The target is a lactococcin 972 family bacteriocin from Actinomycetes.

Target sequence: MATTGRTRRARMGVTVAAAIVTAMTGTAAPALATTEPAGGGTWSYGVSLGVNYSDYYHPTKWHKSSVRSGGVTRHSGCAAPGTWSHATISAAISGNKAYWDDSC

Starting nanobody binder, numbered sequentially along the chain: QVQLQESGGGLVQAGGSLRLSCAASGSTSGILYTGWYRQAPGKQRELLASIYSSGSTEYADSVKDRFTISRDNAKNTVYLQINSLKPEDTAVYYCNSAVRESSSEVEFYWGQGTQVTVSS

Predicted structure:
């Protein structure tokens, strides 16, 4: 799943890995995004273009991610080891949250 | 809980400048980053600039020559200096902070917005 990102979300060191919503080629989509180690995996989350997202990668465990906005929760579903989970929802005025879970 | 309050908007002539403030209160020690956004009527809310707890900053290409984001940690306030304003910059400006609630949970908080109107 590369398009995004180009380049998208998982950033290796200072490298931005593409995520689904953003521009890809040579485009540094302005995304308020953090990519960080989490639970033995890599978690990318933020709010971009009115979208609240949570993407989670784990090399060895089944895993998932979730987002919540305006009282509604959207789940990624279970992702196999070595793949990314993706959860997105339209951002709301309040109650916007992102989650990761290293078990599924 | 974190509350954000924007201020500093107003009416300004083209070519002018404003400094917007985003004051955070509540449990602010968990703030991971703060971003400034704007939304013009009929348009999507767009990210303009962000500042991370590390002090690193990022800017949208459309504004990086004119806008500067900065932070005063003692006041828990993030600023957006907006220079060389154009009528196209007219919008409601919002700040948003990402706050760590636990190792596995981040919450995003919006302020209520401040209007910037640029007259020609």
């Amino acid at each position: 799943m590369a398009t995004t990102g180009r380049t998208r979300r998982a950033r290796m060191g200072v490298t931005v890995a593409a995520a689904i919503v953003t521009a890809m080629t040579g485009t540094a989509a302005p995304a308020l995004a953090t990519t960080e180690p989490a639970g033995g995996g890599t978690w990318s989350y933020g709010v971009s273009l009115g979208v609240n997202y949570s993407d989670y990668y784990h090399p060895t465990k089944w895993h998932k991610s979730s987002v919540r906005s305006g009282g509604v929760t959207r789940h990624s579903g279970c992702a196999a080891p070595g793949t990314w989970s993706h959860a997105t929802i339209s951002a709301a005025i309040s109650g916007n949250k992102a989650y990761w879970d290293d078990s599924c | 809980q974190v509350q954000l309050q924007e201020s500093g908007g107003g009416l300004v002539q083209a070519g002018g400048s404003l400094r917007l403030s985003c004051a955070a209160s509540g449990s602010t020690s968990g703030i991971l980053y703060t971003g400034w956004y704007r939304q013009a009527p009929g348009k999507q809310r767009e990210l303009l600039a962000s500042i991370y707890s590390s002090g690193s900053t990022e800017y949208a290409d459309s504004v990086k020559d004119r806008f500067t984001i900065s932070r005063d940690n003692a006041k828990n306030t993030v600023y957006l200096q907006i220079n060389s304003l154009k009528p196209e910059d007219t919008a409601v400006y919002y700040c948003n902070s990402a706050v760590r609630e636990s190792s596995s949970e981040v919450e995003f908080y919006w302020g209520q917005g401040t209007q910037v109107t640029v007259s020609s």

Nothing here is measured: all structures and effects on binding come from computational prediction.

Once G35->D and E105->Y are made in the binder, the predicted interaction is severely undermined relative to the parent, the best design so far. In the parent, G35 of CDR1 grazes target L32, while E105 of CDR3 forms a salt bridge with target K97 and packs against target Y99. The mutant has no reliable pose, so its contacts cannot show which substitution is responsible.

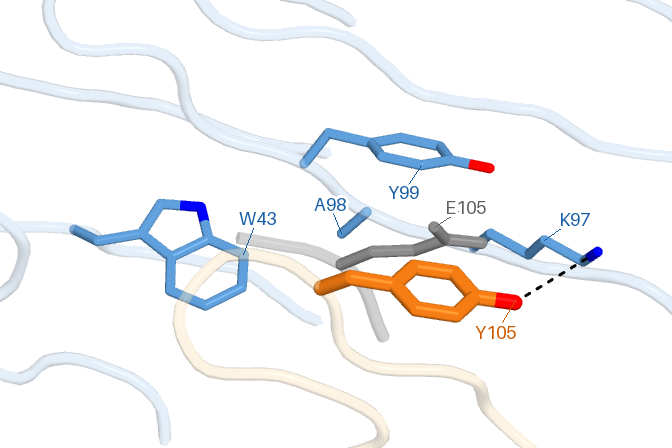
E105->Y near target K97 and Y99, with the old side chain gray, the new one orange and target residues blue. Only one of the repeated predictions is pictured each time, with dashes for its possible hydrogen bonds; a bond that most other predictions lack is treated as absent in the text.

Predicted affinity after G35->D and R100->H is reduced. D35 finds a salt bridge with target R11, but CDR3 position 100 trades its salt bridge with target E36 for a hydrogen bond, as might be expected of a mostly neutral histidine. The binder shifts, gaining a hydrogen bond from Y33 to target T34 and losing packing on target Y45, A98 and V47 from its L32, F108 and W110, respectively.

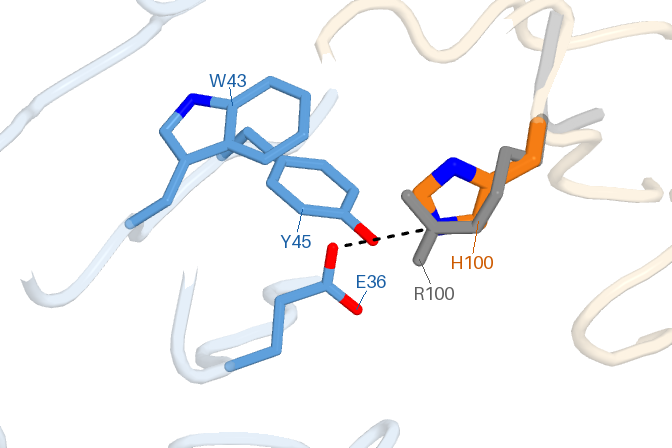
R100->H with target E36, W43 and Y45.

With E105->Y alone, modelled binding weakens. Tyrosine lies against target K97 and Y99 but has no charge to pair with the lysine. The packing apparently does not make up for the lost salt bridge.

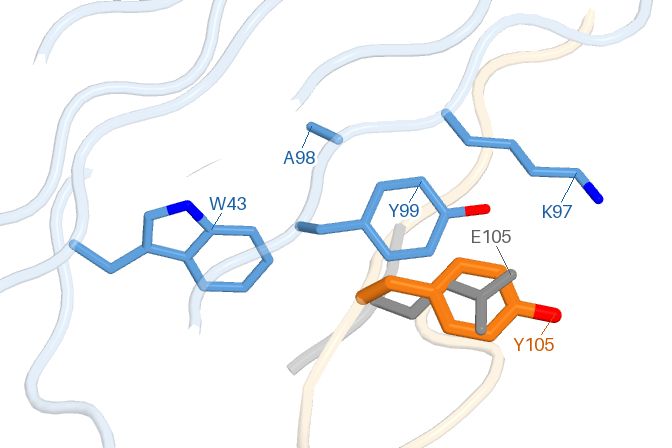
E105->Y with target W43, K97, A98 and Y99.

The mutant carrying E105->D and F108->P is predicted to engage the target far less strongly than the parent, and cannot be placed with confidence. In the parent, F108 of CDR3 packs across target Y45 to V47, N52 and N96 to A98, and pairs backbones with target N96. Proline has neither an aromatic ring nor a backbone NH, a plausible cause, though the shortened acid at 105 may contribute.

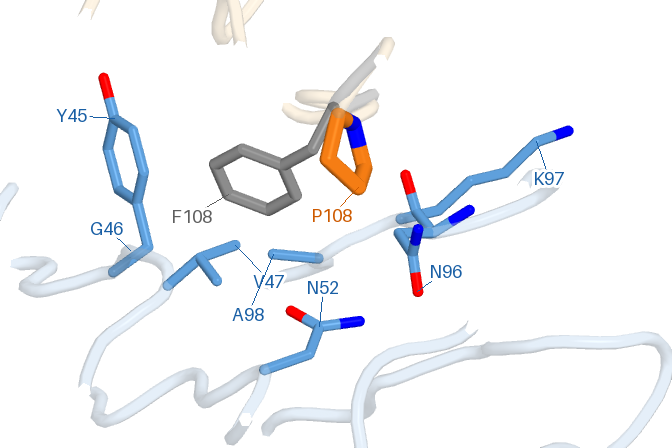
F108->P laid onto the parent's pose, with target Y45 to V47, N52 and N96 to A98.

Once Y33->I and S103->F are made, the predicted interaction is strengthened, and this mutant becomes the parent. In CDR1, I33 covers target L32 and T34 as tyrosine did. In CDR3, F103 keeps the backbone hydrogen bond to target W100 and adds packing against that tryptophan, a natural partner for an aromatic ring. The pose moves, bringing binder N96 and F108 onto target L32, while binder L32, F108 and W110 leave target Y45, A98 and V47, respectively. Neither substitution can be credited separately.

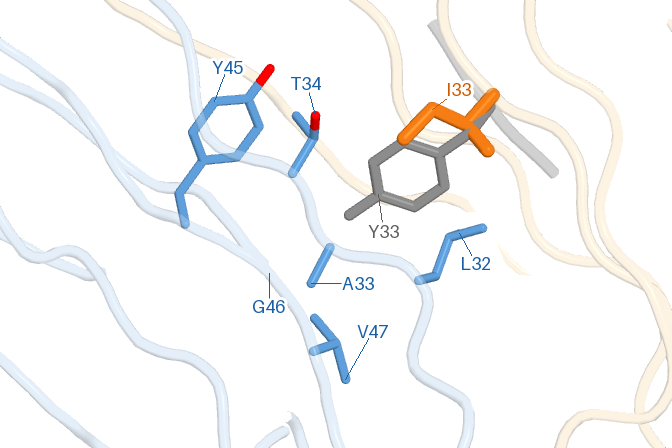
Y33->I with target L32 to T34 and Y45 to V47.

Expected affinity after S50->R and E105->D is greatly reduced. S50 of CDR2 only brushes target L32, whereas arginine packs on it and hydrogen bonds to its backbone and to target T34. However, the binder shifts, with I33 leaving target L32 and framework L47 leaving target P30. D105 still touches target Y99 but loses the salt bridge to target K97, probably for lack of reach.

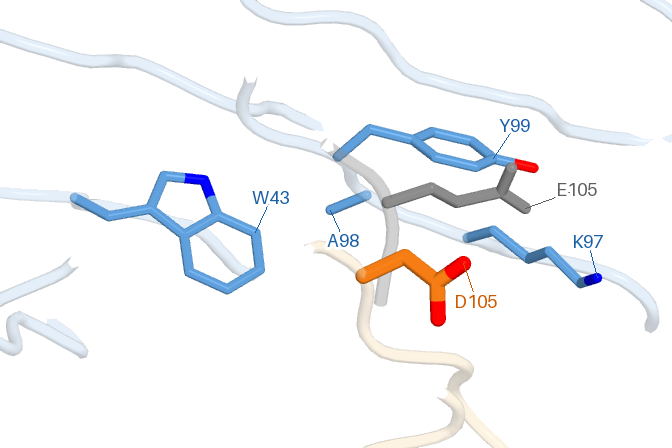
E105->D with target W43, K97, A98 and Y99.

With G35->D alone, predicted binding weakens sharply, and no dependable pose emerges. The glycine sits just beside target L32, so a charged side chain here may be crowded or poorly solvated next to the leucine.

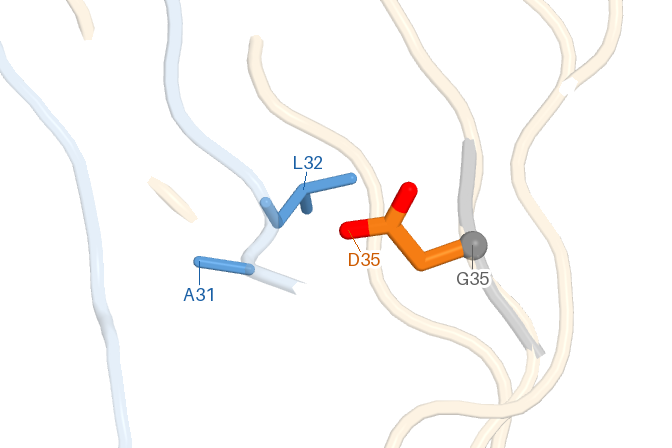
G35->D laid onto the parent's pose, with target A31 and L32.

The mutant with S50->V and S104->N is predicted to engage the target more strongly than the parent, and both substitutions are carried forward. Valine replaces a marginal contact with target L32 by nonpolar packing on target P30. N104 in CDR3 keeps serine's backbone pairing and packing with target W100, and adds a hydrogen bond to that residue's backbone. Either addition could account for the gain.

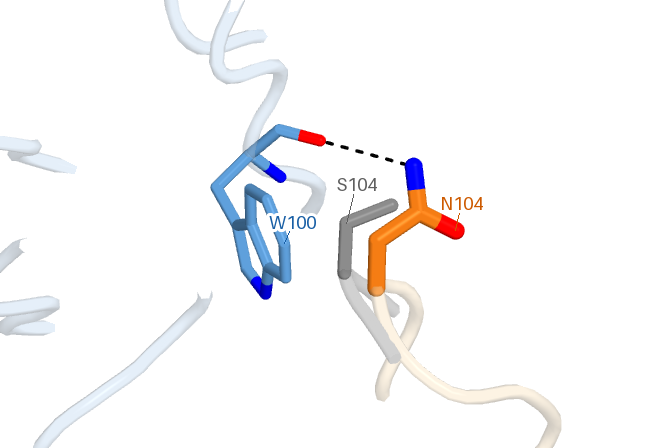
S104->N beside target W100.

Once G35->D and V50->S are made, the modelled interaction is badly undermined. Neither new residue holds a stable target contact, so the packing of V50 on target P30 disappears. The binder shifts, taking I33 off target L32 and A33, and L47 off target P30. Since G35->D is damaging by itself, this says little about the value of valine.

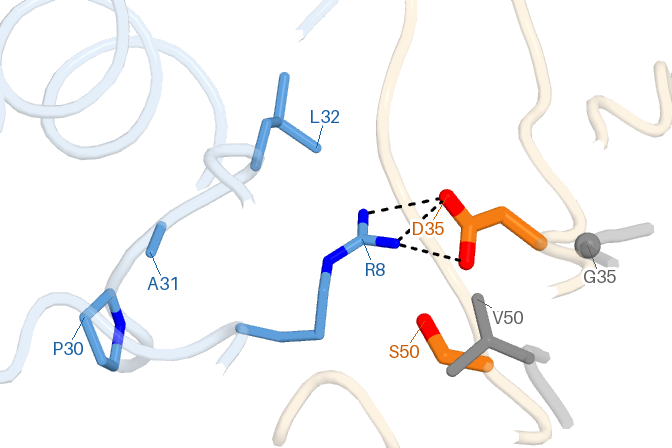
V50->S and G35->D with target R8, P30, A31 and L32.

Predicted affinity after I33->R is about unchanged, and the parent stays. Arginine gives up target L32 and A33, packs on target T34 and Y45, and hydrogen bonds to T34 and the Y45 backbone. In the altered pose, binder Y37 bonds to the backbone of target V47, and binder Q44 and R45 meet target L49. Meanwhile binder L47 leaves target P30 and A31, and binder N96 leaves target L32. The gains and losses seem to cancel.

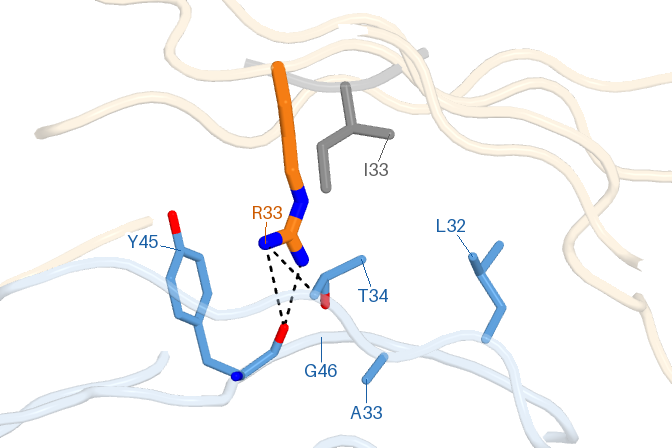
I33->R with target L32 to T34, Y45 and G46.

With E58->W, computed binding holds roughly steady, and the substitution is not kept. The CDR2 glutamate skims target P30 and A31, while tryptophan packs on P30. Extra nonpolar surface at this spot appears to add little.

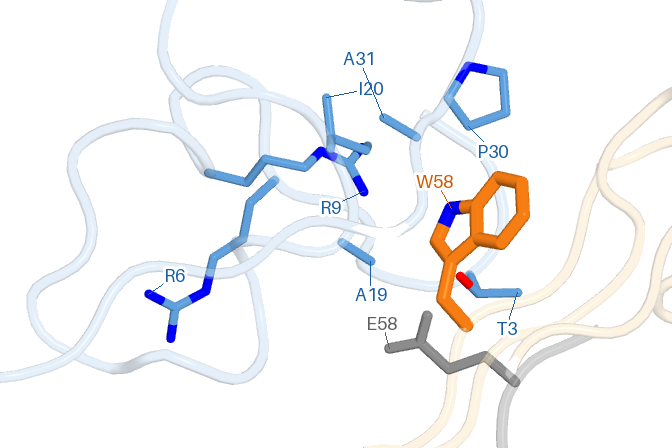
E58->W with target P30, A31 and other nearby target residues.

The mutant with N96->D and F108->I is expected to engage the target far less strongly than the parent. Binder position 96, in CDR3, loses its packing on target L32. I108 keeps the backbone bond to target N96 but packs only on target V47, where phenylalanine also covered target L32, Y45, G46 and N96. The binder shifts toward new contacts with target L49, G95 and V47, while I33 leaves target L32 and A33, and L47 leaves target P30. Both the smaller side chain and the new charge could be responsible.

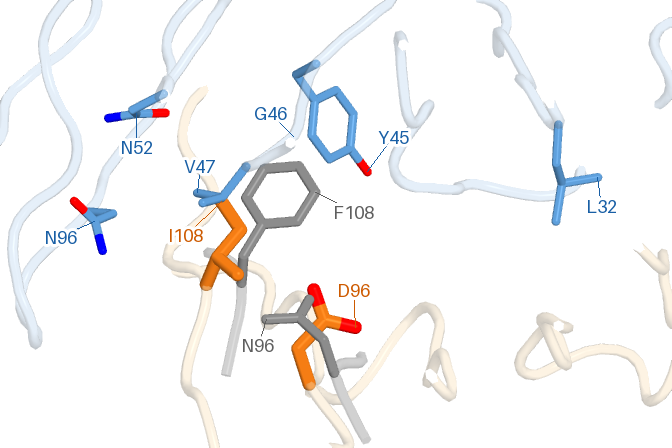
F108->I and N96->D with target L32, Y45 to V47, N52 and N96.

Once E105->D and E107->V are made, the predicted interaction is undermined. Both CDR3 glutamates form salt bridges with target K97 in the parent, and neither replacement does, although D105 still packs on target Y99 and V107 on K97. Binder F103 also loses its backbone hydrogen bond to target W100. The result suggests that the lysine needs acidic partners long enough to reach it.

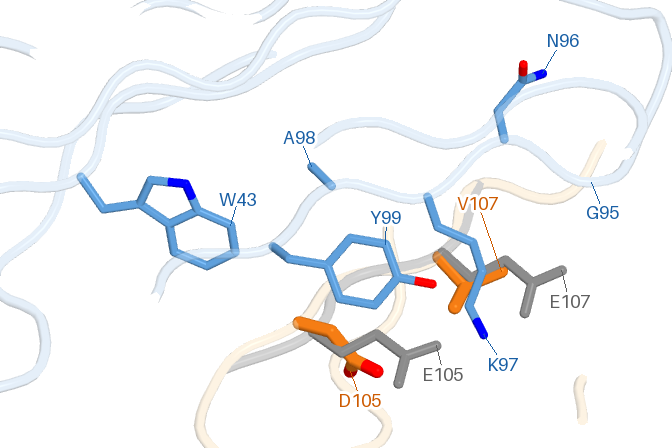
E105->D and E107->V with target W43 and G95 to Y99.

Modelled affinity after I33->V and Y59->D is greatly reduced. Valine retains target L32 but no longer reaches target A33 or T34, and aspartate loses the faint contact that Y59 of CDR2 makes with target P30. These modest changes do not fully explain so large a drop.

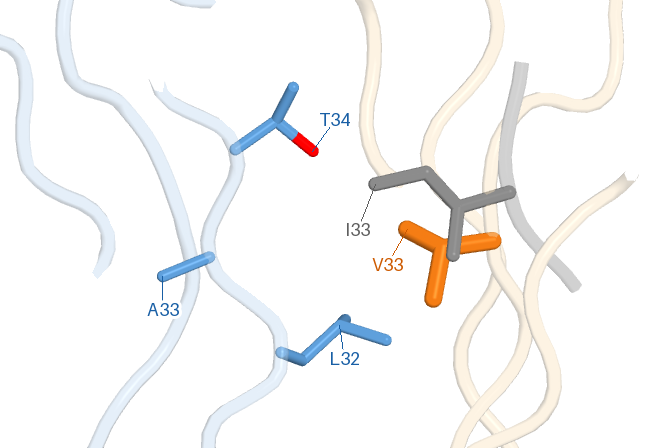
I33->V with target L32, A33 and T34.

With F108->Y, predicted binding improves, and the mutant becomes the parent. The ring no longer packs on target Y45 but keeps target L32, G46, V47 and N96, along with the backbone bond to N96. Tyrosine adds a hydrogen bond to the backbone of target G46, presumably through its hydroxyl, which is the likely source of the gain.

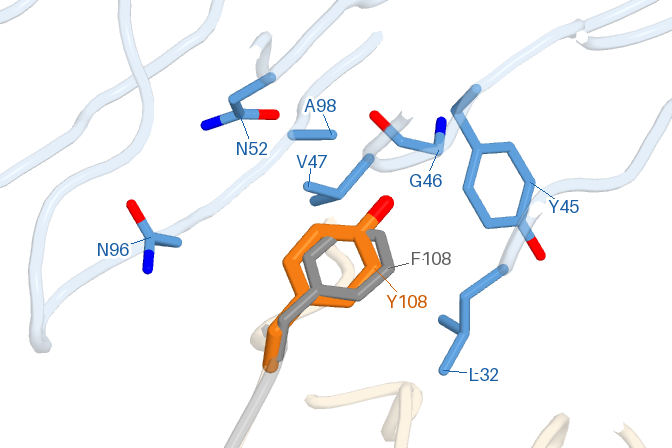
F108->Y with target L32, Y45 to V47, N52, N96 and A98.

The mutant with N96->F and Y108->T is predicted to engage the target far less strongly than the parent. Binder F96 does not keep asparagine's contact with target L32. T108 retains the backbone bond to target N96, but packs only on target V47 and loses the hydrogen bond to target G46. The pose shifts much as it does with N96->D and F108->I: binder E107 meets target G95 and W110 meets target V47, while I33 and L47 lose packing around target P30 to A33. A ring at 108 may hold the pose, though position 96 changes in both mutants.

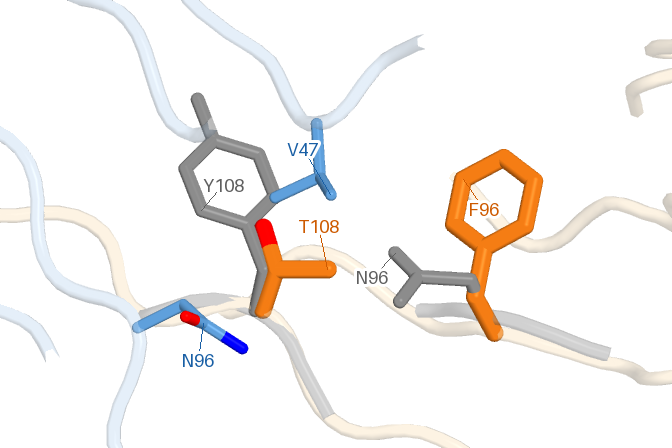
Y108->T and N96->F with target V47 and N96, the old binder laid onto the new pose.

Once Y52->F is made, the predicted interaction is about as strong as in the parent, which is retained. Removing the hydroxyl from this CDR2 residue ends its hydrogen bond to the backbone of target A33, leaving a ring that only grazes target A33 and T34. That bond seems to contribute little.

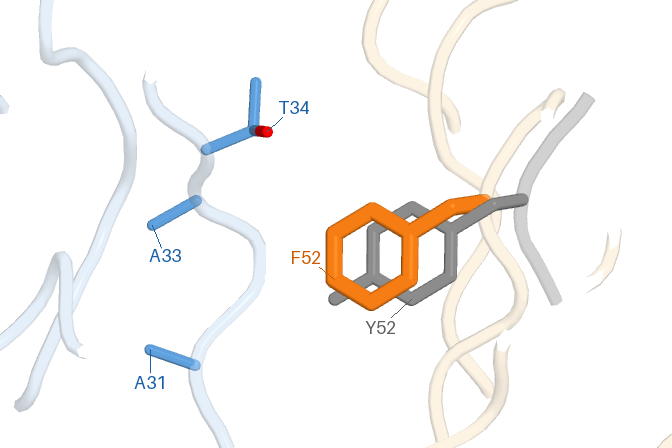
Y52->F with target A31, A33 and T34.

Expected affinity after N104->W and V106->M is reduced, and the parent stays. W104 keeps the backbone pairing and packing with target W100 but lacks asparagine's extra hydrogen bond. Like valine, M106 packs on target W43 and Y45 and pairs backbones with target A98. The missing bond may explain the loss, though a poorer fit of either larger side chain is also possible.

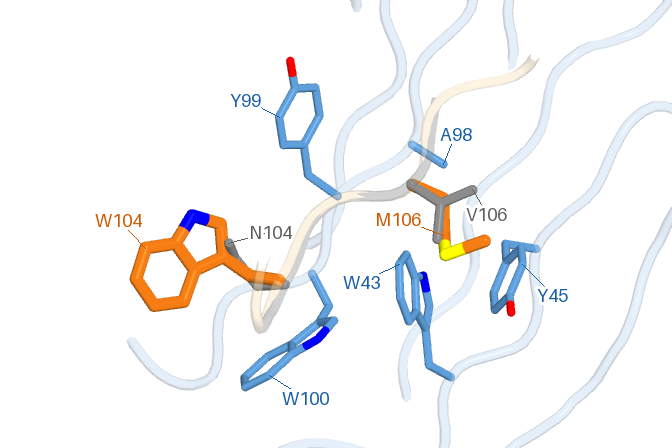
N104->W and V106->M with target W43, Y45 and A98 to W100.

The best design overall carries Y33->I, S50->V, S103->F, S104->N and F108->Y. It has a confidently modelled interface and is predicted to bind far better than the starting nanobody.

Final sequence: QVQLQESGGGLVQAGGSLRLSCAASGSTSGILITGWYRQAPGKQRELLAVIYSSGSTEYADSVKDRFTISRDNAKNTVYLQINSLKPEDTAVYYCNSAVRESFNEVEYYWGQGTQVTVSS

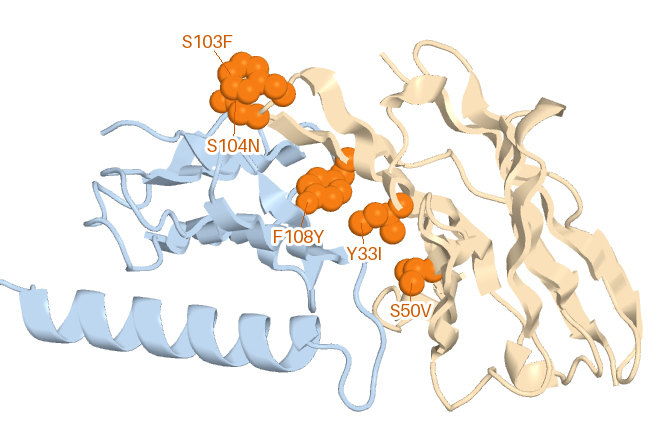
The final complex, with the target pale blue, the binder pale orange and side chains that differ from the start as orange spheres.

The predictions favor a binder whose CDR3 runs along the target strand from N96 to W100, held by backbone hydrogen bonds from binder positions 103, 104, 106 and 108. They favor an aromatic ring at 108, with tyrosine best because it appears to combine broad packing with a bond to target G46. Glutamates at 105 and 107 pair with target K97, R100 pairs with target E36, and V106 fits against target W43 and Y45. Phenylalanine at 103 and asparagine at 104 suit target W100, although each arrives with another substitution.

Around target P30 to T34, the favored design uses nonpolar I33, L47 and V50, with binder N96 against target L32. Arginine at 33, phenylalanine at 52 and tryptophan at 58 are tolerated without predicted benefit. The predictions argue against aspartate in place of G35, against giving up the salt bridges to target K97 and, on evidence from paired substitutions only, against replacing the ring at 108 with a small side chain or proline.